# Designing a minibinder for a bacterial CaMKII association-domain protein

The target is a bacterial calcium/calmodulin-dependent protein kinase II association-domain protein.

Target sequence: MKYDQEISALFDAWNEAIQSGDPDRVTALYAFNGILLPTVSNQVRHNHAEIRDYFVHFLAKKPKGTINESNIRVYNDIAINSGVYTFDFSPPDGEPFSVTGRFTYVYQWFGDHWLIIEHHSSMMPEK

Starting binder, a 63-residue minibinder: QPLTAQERMFFDFLSAAYAQARRAGGSDPKARETALRALEAFFPGYDDDTSRELFERWVRRRQ

Co-folded model of the target and the binder:
């Protein structure tokens, strides 16, 4: 699809931001009223302060993402990327480990750039 | 005693992380440790004692 590279690059930017260790860099990729539903959290994150708080904890384990499956669909100024990703963690005081989950990112075009307006992550079910 | 909805969510996460680690070739003890560390990475706001208690309960229930 014509927009696949453009929308894929949004994940790459997000992945670079989490690898930077700076929660403000990753938070800046979300719209001010963006919604984050993180894996294993009973709290929906409704704004930058709440999203930043999540990433302060998540980045401490030095995550790096890899896309295993991506399904990109574009509808005017909305783009959706859904699929499977694997996070490799390199904690400073422990052995490396990996976790695979499912994702949906919804992006909105704001005239000159895309921002995340929805991000849902869930664990791959056992079997 | 039945699990609360919140406990079920954490136990399902631990089981999935464990299974992924076992499929990747990890031993049972290593896969259990990986599951605990994955829970800690993905669920901010729990102190170490709470996470470990949930983990230990999960281990007992799987036996």
């Amino acid at each position: 699809m014509k927009y696949d590279q453009e929308i894929s690059a949004l994940f790459d930017a997000w992945n670079e931001a989490i690898q930077s260790g700076d929660p403000d860099r990753v938070t800046a990729l979300y719209a001010f009223n963006g919604i984050l539903l993180p894996t294993v959290s009973n709290q929906v994150r409704h704004n930058h302060a709440e999203i930043r708080d999540y990433f302060v904890h998540f980045l401490a384990k030095k995550p790096k993402g890899t896309i295993n499956e991506s399904n990109i669909r574009v509808y005017n100024d909305i783009a959706i990327n859904s699929g499977v990703y694997t996070f490799d963690f390199s904690p400073p005081d422990g052995e490396p480990f990996s976790v695979t989950g499912r994702f949906t990112y919804v992006y909105q075009w704001f005239g000159d750039h895309w921002l995340i307006i929805e991000h849902h992550s869930s664990m791959m079910p056992e079997k | 005693q039945p699990l609360t909805a919140q406990e079920r969510m954490f136990f399902d996460f631990l089981s999935a992380a464990y299974a992924q680690a076992r499929r990747a070739g990890g031993s049972d003890p290593k896969a259990r440790e990986t599951a605990l560390r994955a829970l800690e990475a993905f669920f901010p706001g729990y102190d170490d004692d709470t996470s470990r208690e949930l983990f230990e309960r999960w281990v007992r229930r799987r036996q």

Every structure and binding outcome here comes from computation, not measurement.

## The two helices and the loop

Does F13→L + A38→L improve or worsen the starting design's binding? It is predicted to worsen it. The changes shrink a side chain on the binder's helix 1 and enlarge one on helix 2. Neither design settles into a reliable pose, so no contacts explain the decline, and the starting design remains the running best.

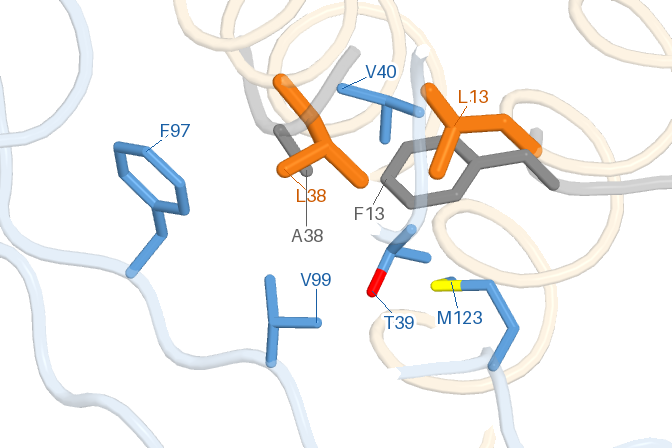
F13→L + A38→L near target T39, V40, F97, V99 and M123, with old side chains gray, new ones orange and target residues blue. The close-ups each come from a single predicted structure, whose polar contacts are dashed; some don't hold up in repeat predictions, and the text doesn't count them.

How does M9→K + F43→N compare with the running best? It comes out ahead in predicted affinity. A defined pose now appears, with K9 on helix 1 lying against target V40, and N43, in the loop after helix 2, against target Y54 and H57. Both changes trade a hydrophobic side chain for a more polar one, though this design cannot tell us which matters more. Both carry forward.

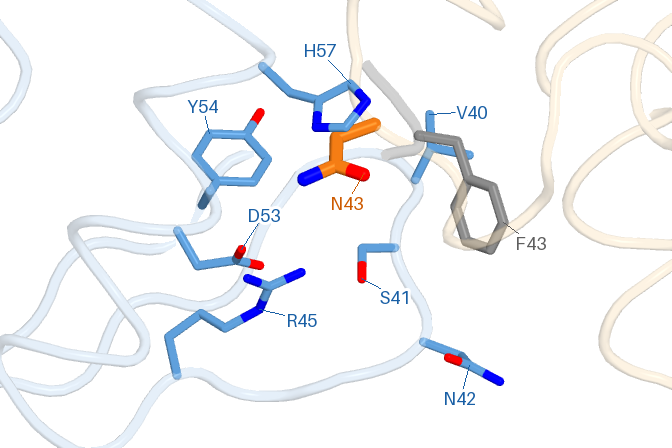
F43→N beside target V40, S41, N42, Y54 and H57.

## The end of helix 2 and its neighbors

Is binding preserved with F42→W? No, it is predicted to fall sharply. Binder F42, at the end of helix 2, nestles among target T39, V40, F58, F89 and V99, a largely hydrophobic pocket. With tryptophan, the model cannot place the binder reliably. The larger ring system probably does not fit, and F42 stays.

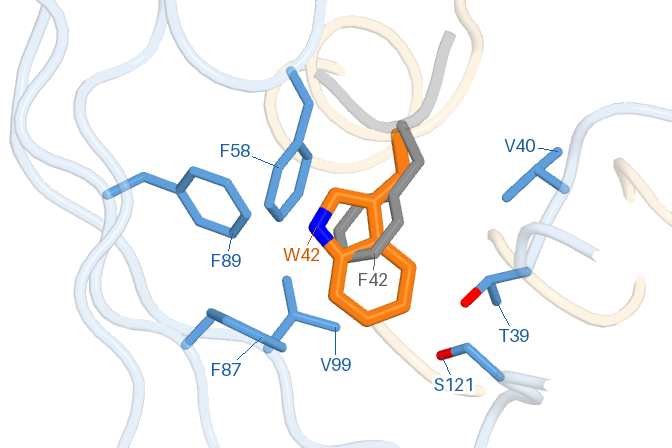
F42→W among target T39, V40, F58, F89 and V99.

Should A19→I + A41→L go into affinity maturation? No, the pair is predicted to undermine binding badly. Binder A19 on helix 1 only grazes target E126, while A41 on helix 2 sits against target K61 and F89. With both enlarged, the defined pose is gone. Crowding at the closer-packed position 41 is plausible, but either change could be responsible.

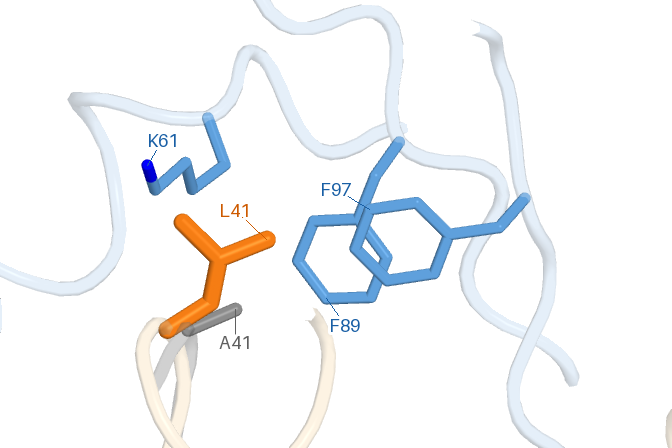
A41→L, laid onto the earlier design's pose, near target K61, F89 and F97.

If we introduce G45→E, should we expect a better binder? Yes, an improvement is expected. The loop glycine has no lasting contact, whereas glutamate forms a salt bridge with target R45, hydrogen-bonds to target S41, and rests against target S41 and Q43. The binder's loop also shifts: P44 takes over from N43 against target Y54 and H57, and meets target S41 too. An acidic side chain seems well matched to this polar, positively charged patch, and E45 joins the running best.

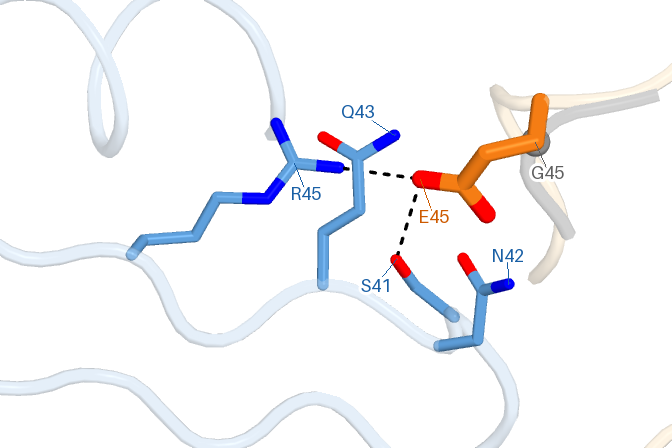
G45→E beside target S41, N42, Q43 and R45.

Does F42→P help or hurt? It hurts predicted binding greatly, leaving no dependable pose. Proline cannot reach into the target's pocket as the phenyl ring does, and it lacks the backbone NH that helps hold a helix together. Either could explain the loss.

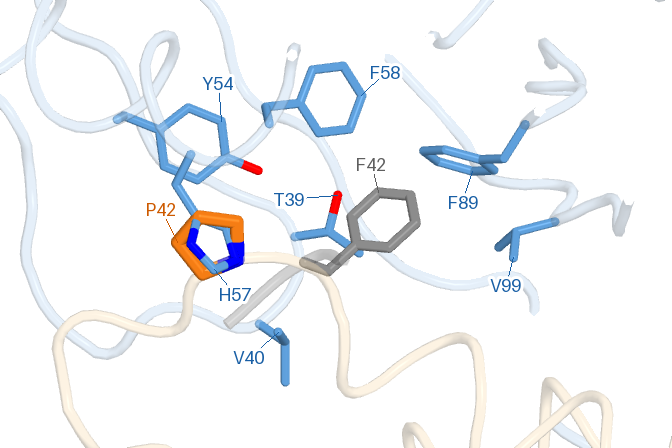
F42→P, laid onto the earlier design's pose, near target T39, V40, F58, F89 and V99.

Where does A16→L + F42→M stand against the running best? Its predicted affinity falls short. Methionine keeps the contacts with target T39, V40, F89 and V99 but misses F58. On helix 1, L16 adds target P125 to the alanine's contacts with M123 and E126. Binder N43 gains target V40, while binder Q6 loses target N42 and binder F13 loses target T39. Methionine may fill the pocket less fully, or leucine may displace helix 1; the pair does not separate these explanations.

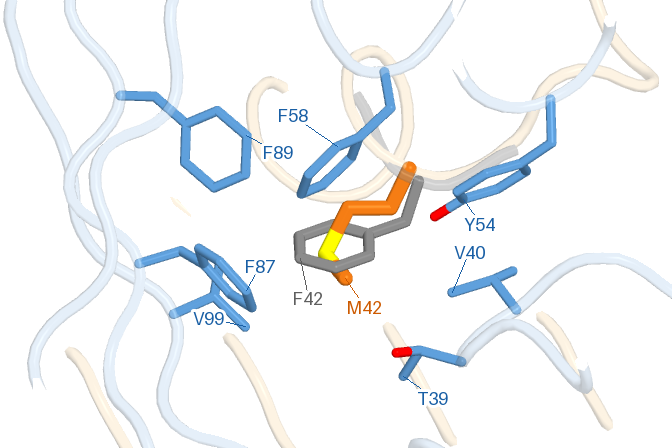
F42→M among target T39, V40, F58, F89 and V99.

## Along helix 2 and the adjoining contacts

Does binding survive P29→A? Yes, it is essentially preserved in the prediction. Neither residue makes sustained contact with the target from this early position in helix 2, which fits the neutral result. The running best keeps P29.

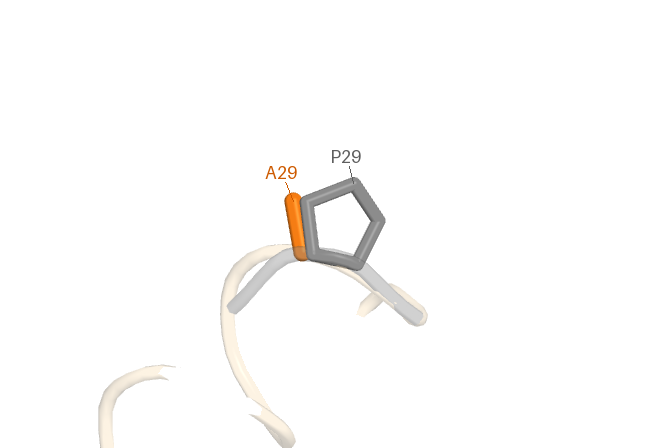
P29→A, with no target residue close enough to be drawn.

Is N43→F worth taking forward? No, predicted binding suffers severely. Binder N43 now only brushes target V40 and H57, yet restoring the original phenylalanine abolishes the defined pose. This suggests that F43→N mattered in the earlier pair. Those light contacts do not explain so large an effect; perhaps the loop needs a small polar residue to take its shape.

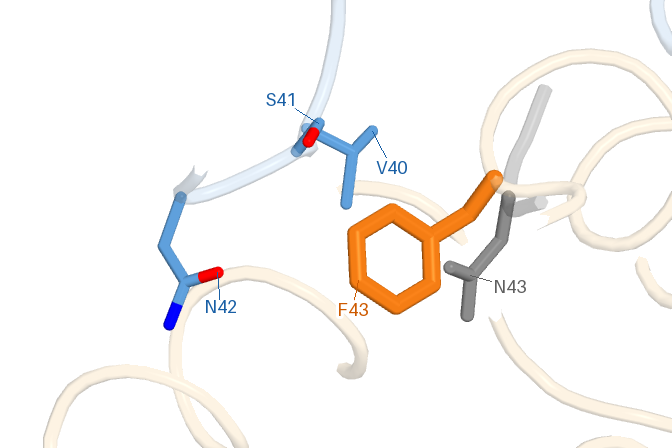
N43→F near target V40, S41 and N42.

Should we expect a gain from K9→A + E40→M? No, expect a decline. Binder K9 lies along target V40 and hydrogen-bonds to the backbone of target S41, whereas alanine scarcely reaches V40. On helix 2, the backbone of E40 hydrogen-bonds to target H57, and M40 keeps no regular contact. Lysine's long stem and polar tip seem useful here, but both positions lose something, so neither takes the blame alone.

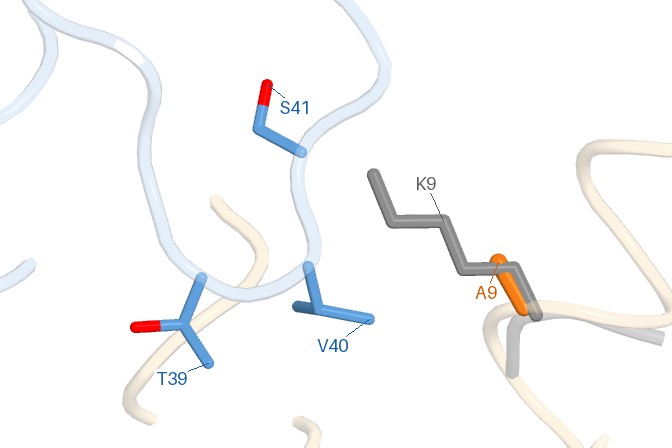
K9→A near target T39, V40 and S41.

What does K30→R do to the binder's hold on the target? Very little, according to the prediction. One positive side chain replaces another on helix 2, and neither engages the target consistently. K30 stays.

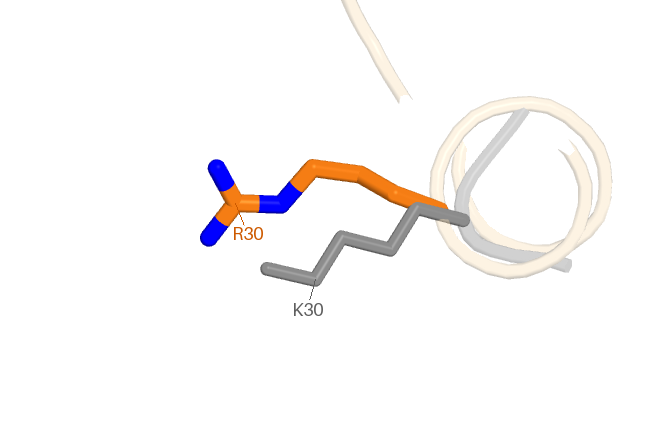
K30→R, with no target residue close enough to be drawn.

How does A41→H + F42→H measure up? Its predicted affinity is far below the running best's, with no reliable pose. Position 41 grows where it meets target K61 and F89, and position 42 brings a polar ring to the hydrophobic pocket. Crowding and the cost of burying polar atoms could both contribute.

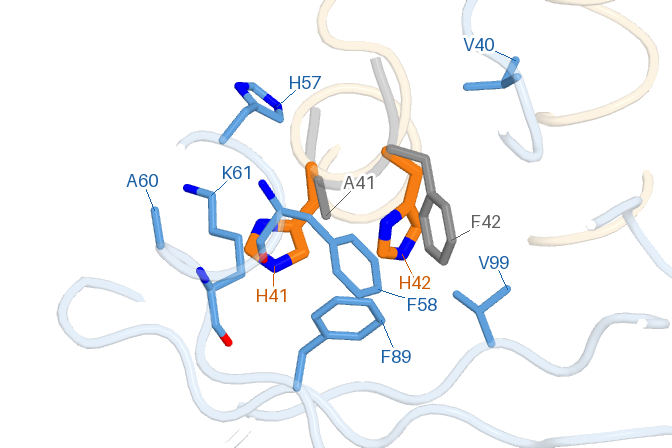
A41→H + F42→H, laid onto the earlier design's pose, near target V40, F58, K61, F89 and V99.

## Helix 1 and the neighboring face of helix 2

Does R8→E + A17→V preserve binding? It is predicted to preserve and improve it. On helix 1, A17 hardly reaches target M123, while valine packs against both M123 and V99, apparently filling a hydrophobic gap. Position 8 has no persistent contact before or after. The contacts point toward valine, although the charge reversal could also contribute. Both changes enter the running best.

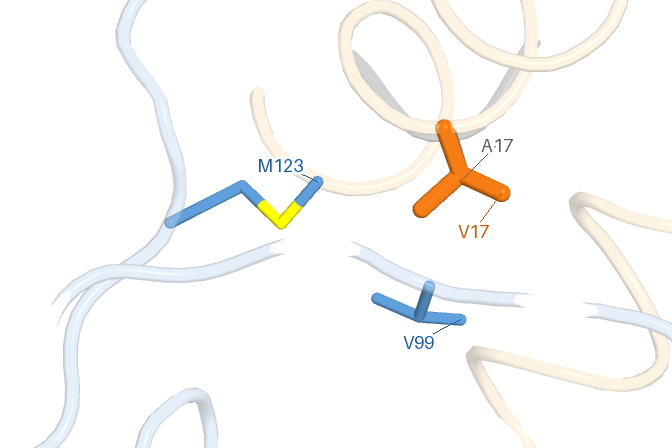
A17→V beside target V99 and M123.

Does F10→V + A16→G belong in the next design? Yes, it seems to boost predicted binding. Both side chains shrink: position 10 goes from packing against target V40 to grazing it, and position 16 trades firm contact with target M123 for light touches on M123, E126 and K127. Elsewhere on helix 1, Q6 gains a hydrogen bond to the backbone of target V40, S15 meets target K127, and R23 meets target E126. Less bulk may let the helix seat better, even though glycine usually weakens helices. The two carry forward together.

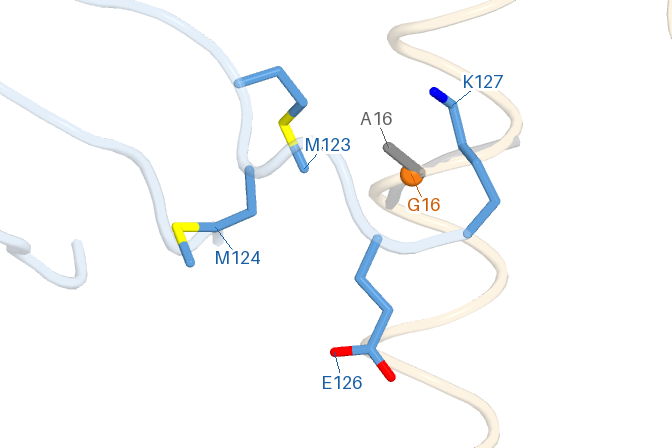
A16→G near target M123, M124, E126 and K127.

Would A38→L on its own improve the binder? No, expect a steep decline. Binder A38 on helix 2 sits against target F97, and leucine leaves the complex without a settled pose. The helix probably lies too close to that ring for a larger side chain, which would also fit the earlier decline when this change came with F13→L.

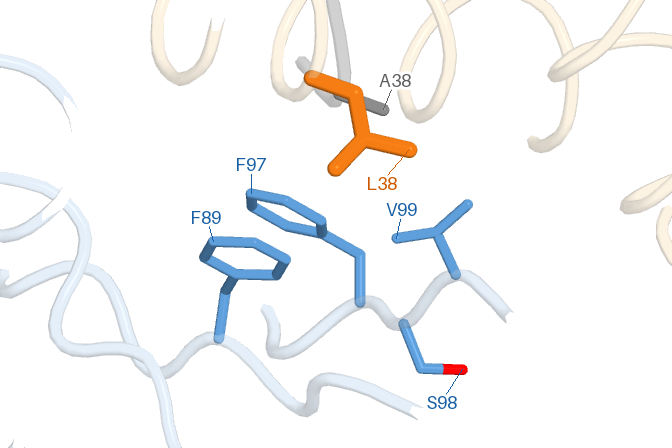
A38→L near target F89, F97, S98 and V99.

Does Q6→A strengthen or weaken binding? It is predicted to weaken it. Alanine still touches target N42 but cannot make glutamine's hydrogen bond to the backbone of target V40. Farther along helix 1, S15 loses target K127, suggesting that Q6 helps position the whole helix.

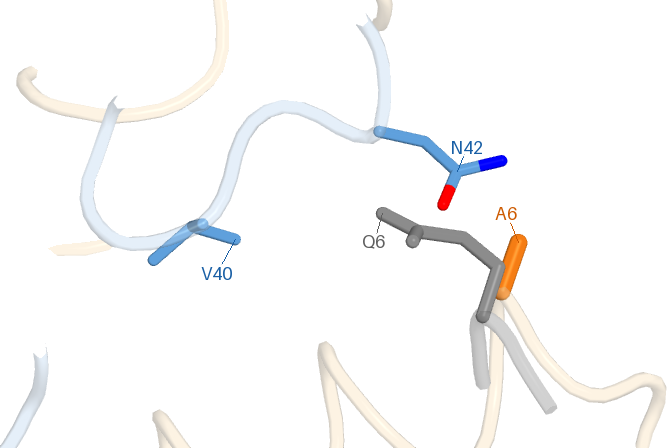
Q6→A beside target V40 and N42.

How does V10→T + F42→N fare against the running best? It falls far short in predicted affinity, and the pose becomes uncertain. Binder V10 only skims target V40, and threonine is similar in shape. F42 sits among target T39, F58, F89 and V99, a pocket that a small polar asparagine would fill poorly. That is the likelier cause, given the other designs at position 42, though it is not isolated here.

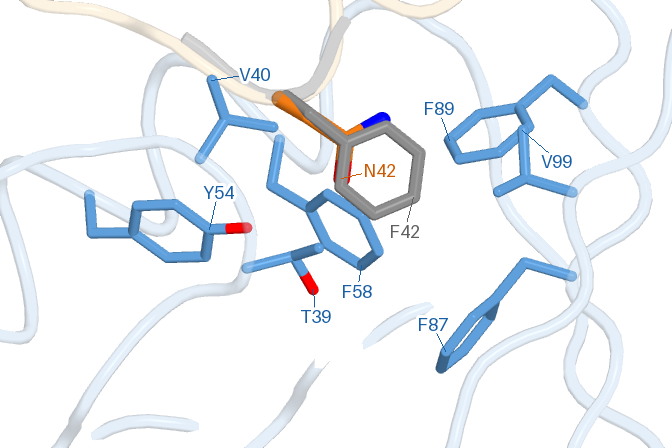
F42→N among target T39, V40, F58, F89 and V99.

Is binding maintained with Q6→E + R32→K? No, the model predicts a reduction. Glutamate loses the hydrogen bond to the backbone of target V40 and only brushes target N42. Binder S15 loses target K127, and binder E45 loses its packing against target S41 and its hydrogen bond to the backbone of target N42. Position 32 on helix 2 stays out of regular contact, so suspicion falls on position 6. Like alanine, glutamate lacks the amide NH₂ that could donate to a backbone carbonyl.

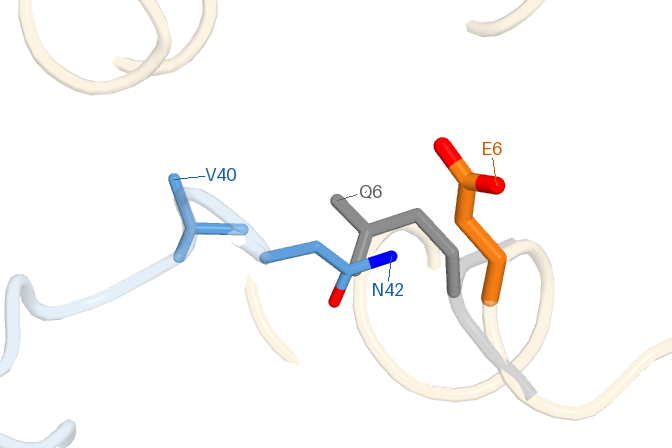
Q6→E beside target V40 and N42.

## The whole interface

The best design overall carries R8→E + M9→K + F10→V + A16→G + A17→V + F43→N + G45→E. It has a confidently modelled interface and is predicted to bind far better than the starting design.

Final binder: QPLTAQEEKVFDFLSGVYAQARRAGGSDPKARETALRALEAFNPEYDDDTSRELFERWVRRRQ

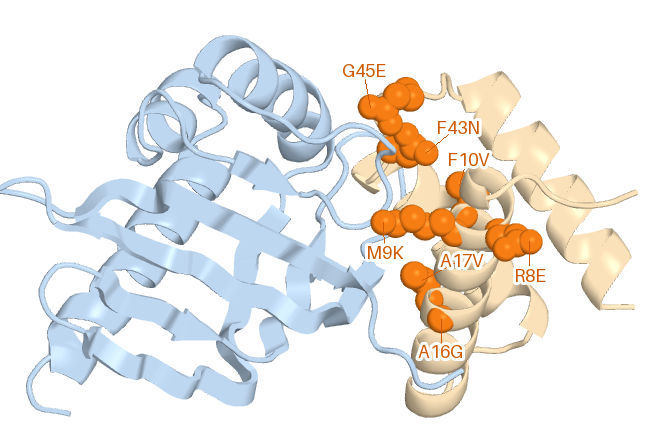
The final complex, with the target pale blue, the binder pale orange and side chains that differ from the start as orange spheres.

So what does this target want? The predictions favor phenylalanine at binder position 42, in the pocket formed by target T39, F58, F89 and V99. Every design that replaces it does worse, with methionine alone retaining a pose. Nearby, they favor alanine at 38 against target F97 and, less certainly, at 41 against target K61 and F89.

Along helix 1, they favor glutamine at 6 and lysine at 9, which in the final model hydrogen-bond to the backbone of target V40 and T39, respectively. Valine at 17 covers target V99 and M123, and small residues suit 10 and 16, though the evidence for 9, 10, 16 and 17 comes from paired changes. Binder F13 against target T39, V40 and M123, and Q20 hydrogen-bonded to the backbone of target T100, also contribute contacts, but no design isolates their effects.

In the loop, the predictions favor asparagine at 43 and glutamate at 45 opposite target R45, with P44 resting on target Y54 and H57. The modest changes tried at 29 and 30 make little difference. The predictions argue against adding bulk where helix 2 lies close to the target, putting phenylalanine at 43, giving up the amide at 6, or placing anything larger, more polar or helix-breaking at 42.